Swapping side chains in an antibody against a PilZ domain protein

The surface this antibody Fv covers is mostly beta strand, with a few adjoining loop residues, and it mixes nonpolar and charged side chains. It belongs to a PilZ domain-containing protein from Terriglobus roseus. Every structure here is computed, and every binding outcome is inferred from those structures rather than measured.

Target: MPPNPPSLVTDPMRNSVRFPLRLNVHVDTENGPVDALTEDISSSGVQFVMPWAPPINSRLAWTLVLPGDIMGSPEDVSVNCVGRVVWHRPGIVGKQVGVVIDGYRIGDIAHG

Starting antibody: VH: EVKLVESGGDLVKPGGSLKLSCAASGFDFEFESMSWVRQTPDKRLEWVATITMGDVGKYYPDSVKGRFTISRDNAKNTLYLQIDSLKSEDTAIYFCARNNPTRGMDYWGQGTSVTVSS VL: DIVMTQSPATLSVTPGDRVSLSCRASQTIGNNLHWYQQKSHESPRLLIKFASTLVSGIPSRFSGSGSGSDFTLSINSVEPEDVGVYYCQNGNLGGITFGGGTKLEIK

Numbering is sequential along each chain. Antibody residues are marked heavy or light, and unmarked residues are the target's. Each mutant is compared with the parent, the best design so far.

1. Heavy Phe31 rests against Asn80, Val82, Gly103, Tyr104 and Arg105, while heavy Asn100 grazes Asn80. Is swapping heavy phenylalanine 31 to leucine and heavy asparagine 100 to aspartate predicted to strengthen binding? Result: No, predicted binding gets far weaker, and no reliable complex emerges. Leucine may cover this broad patch less well than a ring, though the new charge could also contribute.

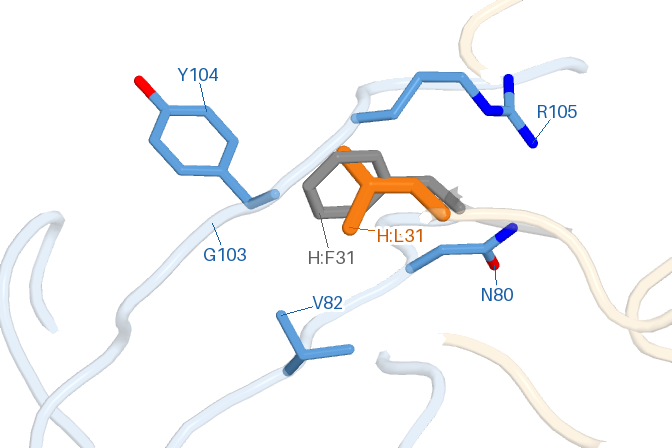
Heavy phenylalanine 31 to leucine beside Asn80, Val82 and Arg105, with the old side chain gray, the new one orange and target residues blue. Here and below, any dashes link polar atoms that lie close in one sampled model; the text goes by what most predictions agree on, which may be fewer bonds.

2. Heavy Glu32 and heavy Asn100 brush Asn80, and heavy Arg103 has no lasting contact. Do heavy glutamate 32 to valine, asparagine 100 to isoleucine and arginine 103 to proline make a better or a worse binder? Result: A far worse one in the prediction, with uncertain placement. Such slight contacts do not explain it, though proline might distort heavy CDR3.

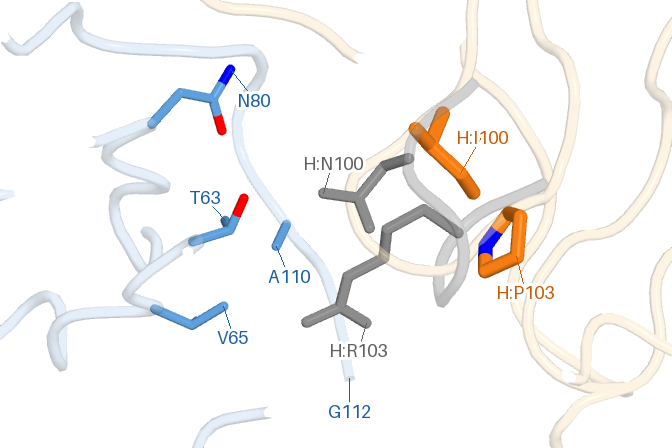
Heavy arginine 103 to proline and asparagine 100 to isoleucine, overlaid on the parent's pose near Thr63, Asn80 and Ala110.

3. Heavy Gly54 makes a backbone hydrogen bond to Arg59, heavy Val56 nestles among Thr29, Glu30, Arg59, Leu60 and Ala61, and heavy Tyr59 meets Asp28 and Pro33. What should we expect from heavy glycine 54 to valine, valine 56 to methionine and tyrosine 59 to isoleucine? Result: Much weaker predicted binding, without a dependable pose. Reshaping so much of heavy CDR2 plausibly spoils its fit, but no single swap can be blamed.

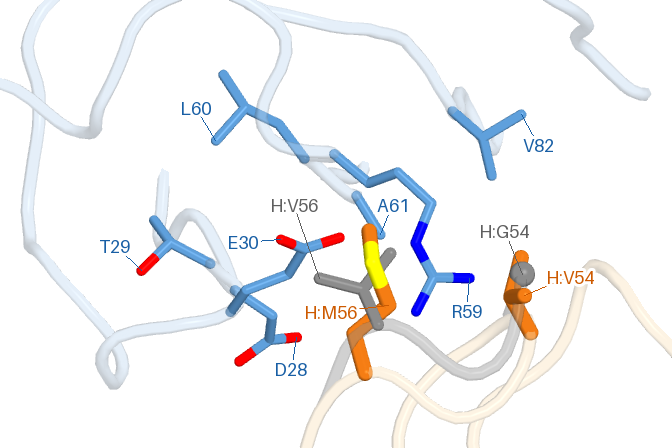
Heavy valine 56 to methionine and glycine 54 to valine near Glu30, Arg59 and Ala61.

4. Heavy Asp28 forms a salt bridge with Arg105, part of the patch under heavy Phe31. Does the mutant with heavy aspartate 28 to asparagine and phenylalanine 31 to arginine represent an improvement? Result: No, a large predicted regression, and the antibody cannot be placed with confidence. Removing a negative charge and a ring while adding a positive charge near Arg105 probably makes a poor match.

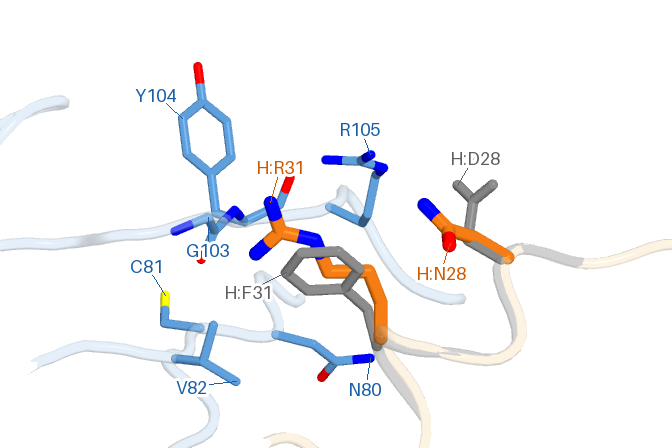
Heavy phenylalanine 31 to arginine and aspartate 28 to asparagine, overlaid on the parent's pose near Asn80, Val82 and Arg105.

5. Heavy Gly54 and heavy Val56 both meet Arg59, and light Thr53 skims His111. Would heavy glycine 54 to leucine, heavy valine 56 to tryptophan and light threonine 53 to leucine improve, impair or maintain binding? Result: They are predicted to impair it severely, leaving no credible pose. Tryptophan may be too bulky for the valine's niche, although it is not tested alone.

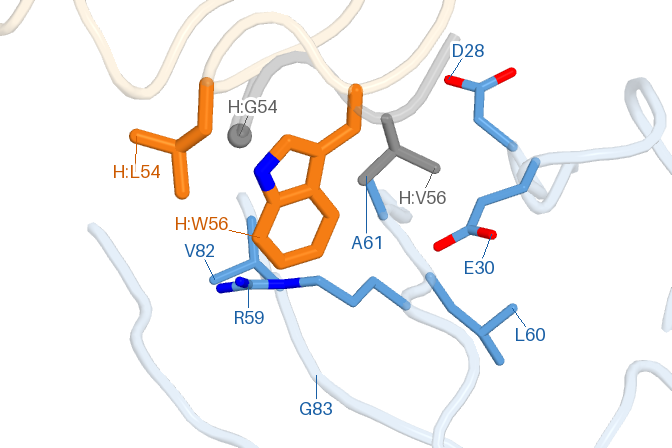
Heavy valine 56 to tryptophan and glycine 54 to leucine near Glu30, Arg59, Ala61 and Val82.

6. Heavy Arg98 pairs with Asp108, and heavy Asp106 lies near that same negative charge. Assume heavy arginine 98 to lysine and aspartate 106 to arginine are introduced. Is binding predicted to drop? Result: No, it is predicted to stay level, so the parent stands. The lysine keeps the salt bridge, the new arginine finds no stable partner, and heavy Met53 gains Trp62. Relieving the apparent repulsion seems to be worth little.

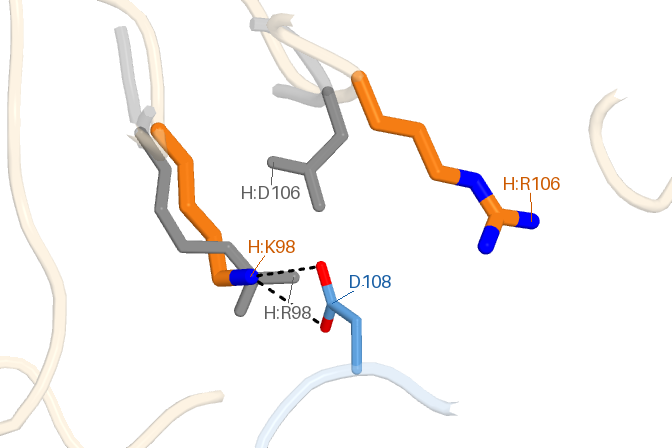
Heavy arginine 98 to lysine and aspartate 106 to arginine beside Asp108.

7. Heavy Gly54 holds Arg59 through its backbone, and light Leu93 leans on His26. Do heavy glycine 54 to phenylalanine and light leucine 93 to valine strengthen binding? Result: Yes, predicted binding strengthens, and this mutant becomes the parent. Heavy Phe54 keeps the hydrogen bond and reaches Val82, while light Val93 loses steady contact. Heavy Thr102 gains Val65, and heavy Val56 leaves Glu30. The ring's added nonpolar packing is a plausible cause, though the swaps are not separated.

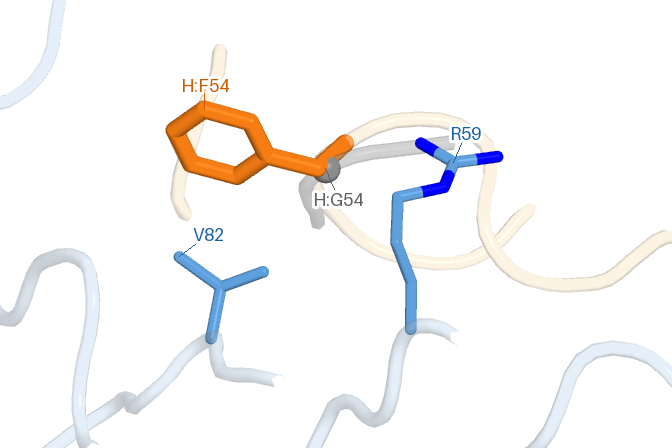
Heavy glycine 54 to phenylalanine beside Arg59 and Val82.

8. Heavy Phe54 now touches Arg59 and Val82, and light Val55 just reaches His111. Do heavy phenylalanine 54 to aspartate and light valine 55 to leucine give a better or a worse binder? Result: A much worse one by prediction, with no trustworthy complex. Aspartate might seem suited to Arg59, but it probably sets a charge against nonpolar Val82.

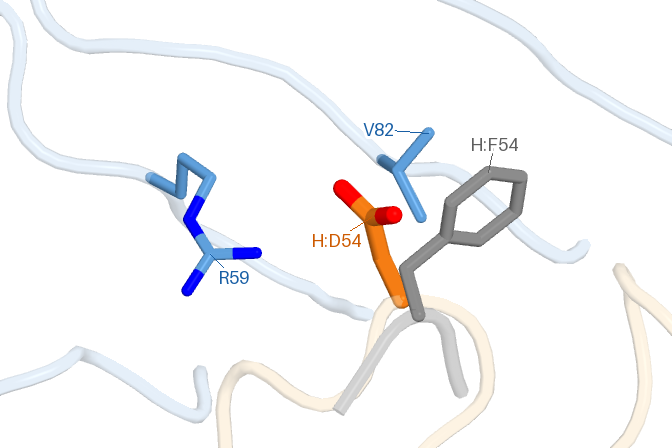
Heavy phenylalanine 54 to aspartate beside Arg59 and Val82.

9. Heavy Tyr59 hydrogen-bonds to Asp28 and lies against it and Pro33, while light Leu54 grazes His111 and Gly112. What would heavy tyrosine 59 to histidine and light leucine 54 to tyrosine do to binding? Result: They are predicted to weaken it. The histidine keeps Pro33 but loses Asp28, probably because it is shorter. Light Tyr54 only brushes His111, and a new hydrogen bond from heavy Thr102 to Ser78 apparently fails to compensate.

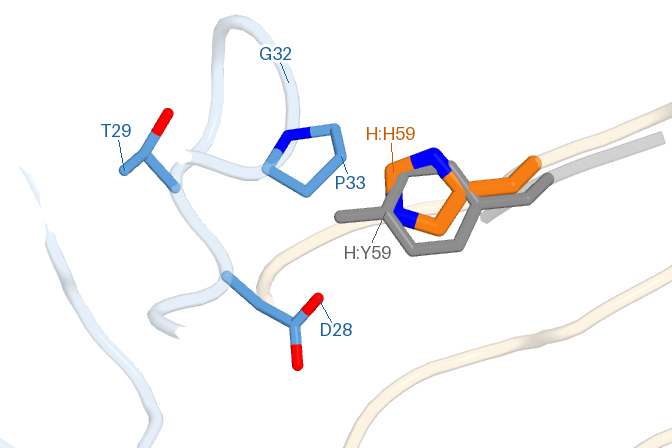
Heavy tyrosine 59 to histidine near Asp28 and Pro33.

10. Heavy Asp28 pairs with Arg105, and heavy Phe31 covers its patch with a backbone hydrogen bond to Asn80. Is the mutant with heavy aspartate 28 to proline and phenylalanine 31 to tryptophan an improvement? Result: No, predicted binding is neither better nor worse, and the parent stays. Tryptophan preserves the ring's contacts, and proline touches Arg105 without a salt bridge. Heavy Arg98 also loses its bridge to Asp108, and heavy Glu32 its hydrogen bond to Asn80. A larger ring may offset these losses.

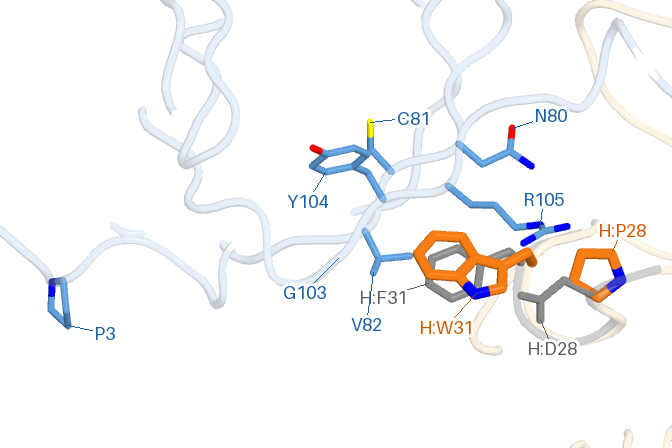
Heavy phenylalanine 31 to tryptophan and aspartate 28 to proline near Asn80, Val82 and Arg105.

11. Heavy Phe31 spans the patch from Asn80 to Arg105, and light Lys49, in the framework, skims Ala110. Would heavy phenylalanine 31 to tryptophan and light lysine 49 to glutamine improve, impair or maintain binding? Result: They are predicted to improve it, and both pass into the new parent. The tryptophan adds Cys81, while the glutamine still only skims Ala110. Heavy Asn100 gains a hydrogen bond to Thr63, and heavy Pro101 meets His26. Wider ring coverage may help, but mutant 10 cautions against crediting tryptophan alone.

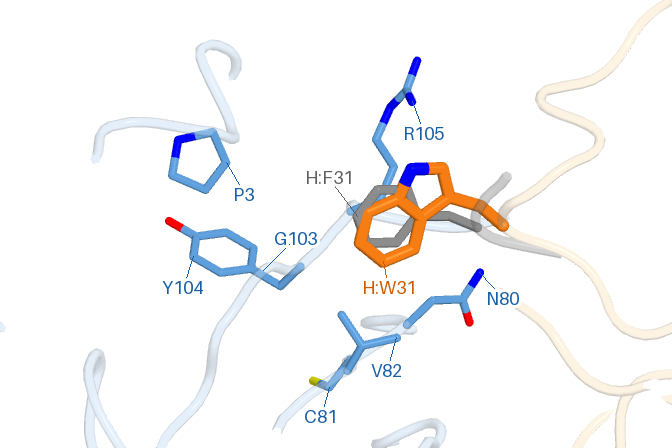
Heavy phenylalanine 31 to tryptophan near Asn80, Cys81, Val82 and Arg105.

12. Heavy Thr102 sits against Thr63 and Val65, and light Val93 has no steady partner. With heavy threonine 102 to serine and light valine 93 to leucine, is binding predicted to drop? Result: Yes, it is predicted to drop. The serine merely grazes Ser78, and the leucine makes no lasting contact. Heavy Trp31 loses Cys81 and its hydrogen bond to Asn80, and heavy Glu32 replaces heavy Asp28 in bridging to Arg105. Threonine's methyl group may help seat the interface.

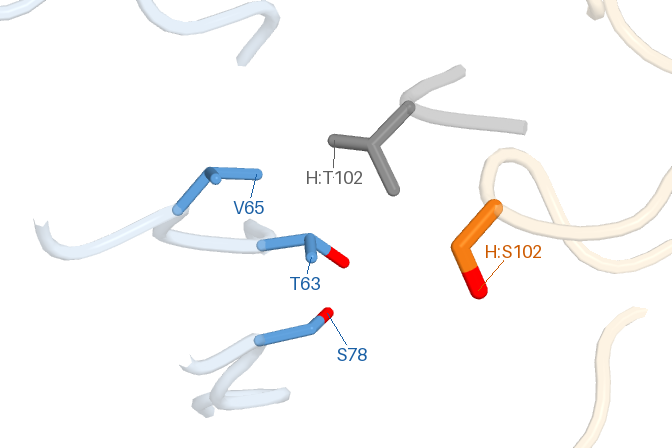
Heavy threonine 102 to serine near Thr63, Val65 and Ser78.

13. Heavy Thr52 touches Asp28, light Leu54 brushes His111, and light Asn92 hydrogen-bonds to His26. Do heavy threonine 52 to serine, light leucine 54 to tyrosine and light asparagine 92 to aspartate strengthen binding? Result: No, predicted binding stays about the same, and the parent is kept. The serine still touches Asp28, the tyrosine has no steady contact, and the aspartate meets His26 without the hydrogen bond. That the tyrosine is tolerated here points to heavy His59 as the trouble in mutant 9.

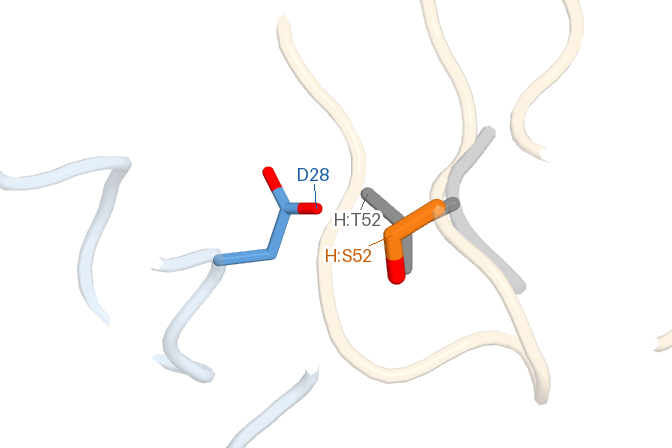
Heavy threonine 52 to serine beside Asp28.

14. Heavy Thr52 meets Asp28, heavy Met53 lies on Ala61, Trp62 and Asn80, and heavy Phe54 contacts Arg59 and Val82. Do heavy threonine 52 to lysine, methionine 53 to arginine and phenylalanine 54 to tyrosine make a better or a worse binder? Result: A far worse one in the model, with no settled pose. Long, charged side chains are probably hard to accommodate on this closely packed surface, and the tyrosine cannot be judged separately.

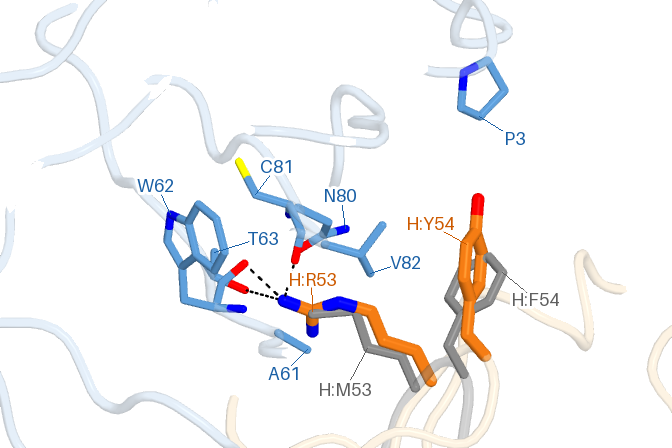
Heavy methionine 53 to arginine and phenylalanine 54 to tyrosine near Ala61, Trp62, Asn80 and Val82.

15. Light Gly91, Val93 and Gly95 all lack steady target contacts. What should we expect from light glycine 91 to isoleucine, valine 93 to leucine and glycine 95 to phenylalanine? Result: Stronger predicted binding, making this the parent. Of these, only light Leu93 engages the target, at Pro33, Val34 and Asp35. Heavy Arg103 gains Ala110, while heavy Asp28 loses its salt bridge. The same leucine finds no partner in mutant 12, so replacing the flexible glycines may help position it.

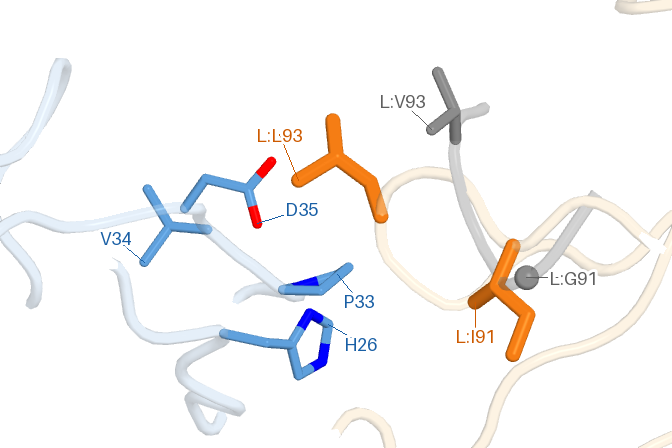
Light valine 93 to leucine and glycine 91 to isoleucine near His26, Pro33, Val34 and Asp35, with the old binder overlaid on the new pose.

16. Heavy Arg103 rests on Ala110, and light Leu93 on Pro33, Val34 and Asp35. Is the mutant with heavy arginine 103 to serine and light leucine 93 to isoleucine an improvement? Result: No, a predicted regression. The isoleucine keeps the leucine's contacts and adds His26, but the serine loses Ala110. Heavy Trp31 leaves Cys81, heavy Val56 leaves Glu30, and heavy Arg98 no longer bridges to Asp108. The shorter serine is the likelier cause, though it is not isolated.

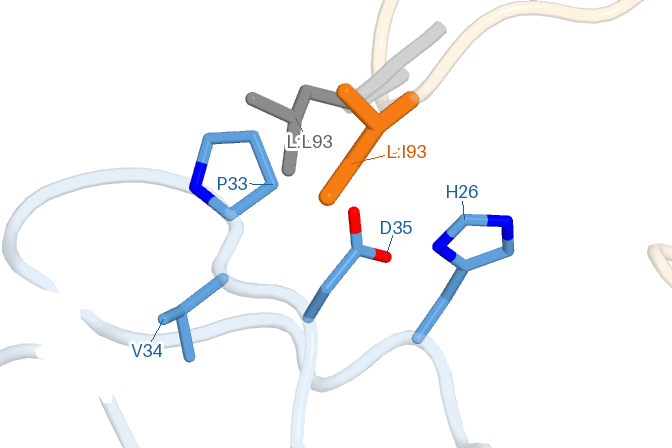
Light leucine 93 to isoleucine near His26, Pro33, Val34 and Asp35.

The best design is mutant 15, with a confidently modelled interface and far better predicted binding than the start. It carries heavy Trp31 and Phe54 and light Gln49, Ile91 and Phe95, with light position 93 back at its original leucine.

Final antibody: VH: EVKLVESGGDLVKPGGSLKLSCAASGFDFEWESMSWVRQTPDKRLEWVATITMFDVGKYYPDSVKGRFTISRDNAKNTLYLQIDSLKSEDTAIYFCARNNPTRGMDYWGQGTSVTVSS VL: DIVMTQSPATLSVTPGDRVSLSCRASQTIGNNLHWYQQKSHESPRLLIQFASTLVSGIPSRFSGSGSGSDFTLSINSVEPEDVGVYYCQNINLGFITFGGGTKLEIK

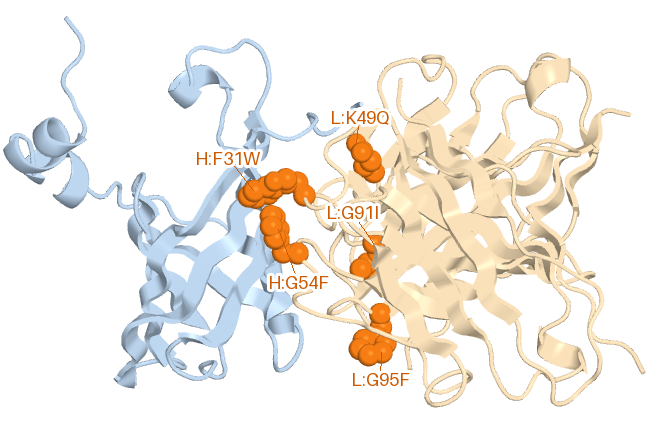
The whole final complex, with the target pale blue, the antibody pale orange and side chains that differ from the start as orange spheres.

What does this target want from a binder? The predictions favor aromatic rings around Val82: tryptophan at heavy 31, spanning Asn80 to Arg105, and phenylalanine at heavy 54, each with a backbone hydrogen bond. They favor keeping methionine at heavy 53 on Ala61 and Trp62, compact valine at heavy 56, and tyrosine at heavy 59 to reach Asp28. In heavy CDR3, they favor threonine at 102 against Thr63 and Val65, and arginine at 103 against Ala110. Light Leu93 reaches Pro33 to Asp35 when flanked by bulky residues at light 91 and 95.

Charge pairs appear more negotiable, since lysine can serve at heavy 98 and the heavy Asp28 salt bridge can be lost. The predictions disfavor new charges at heavy 31 and 52 to 54, aliphatic side chains at heavy 31 or 54, extra bulk at heavy 56, and shorter side chains at heavy 59, 102 and 103. Because every mutant combines swaps, each of these preferences remains an inference.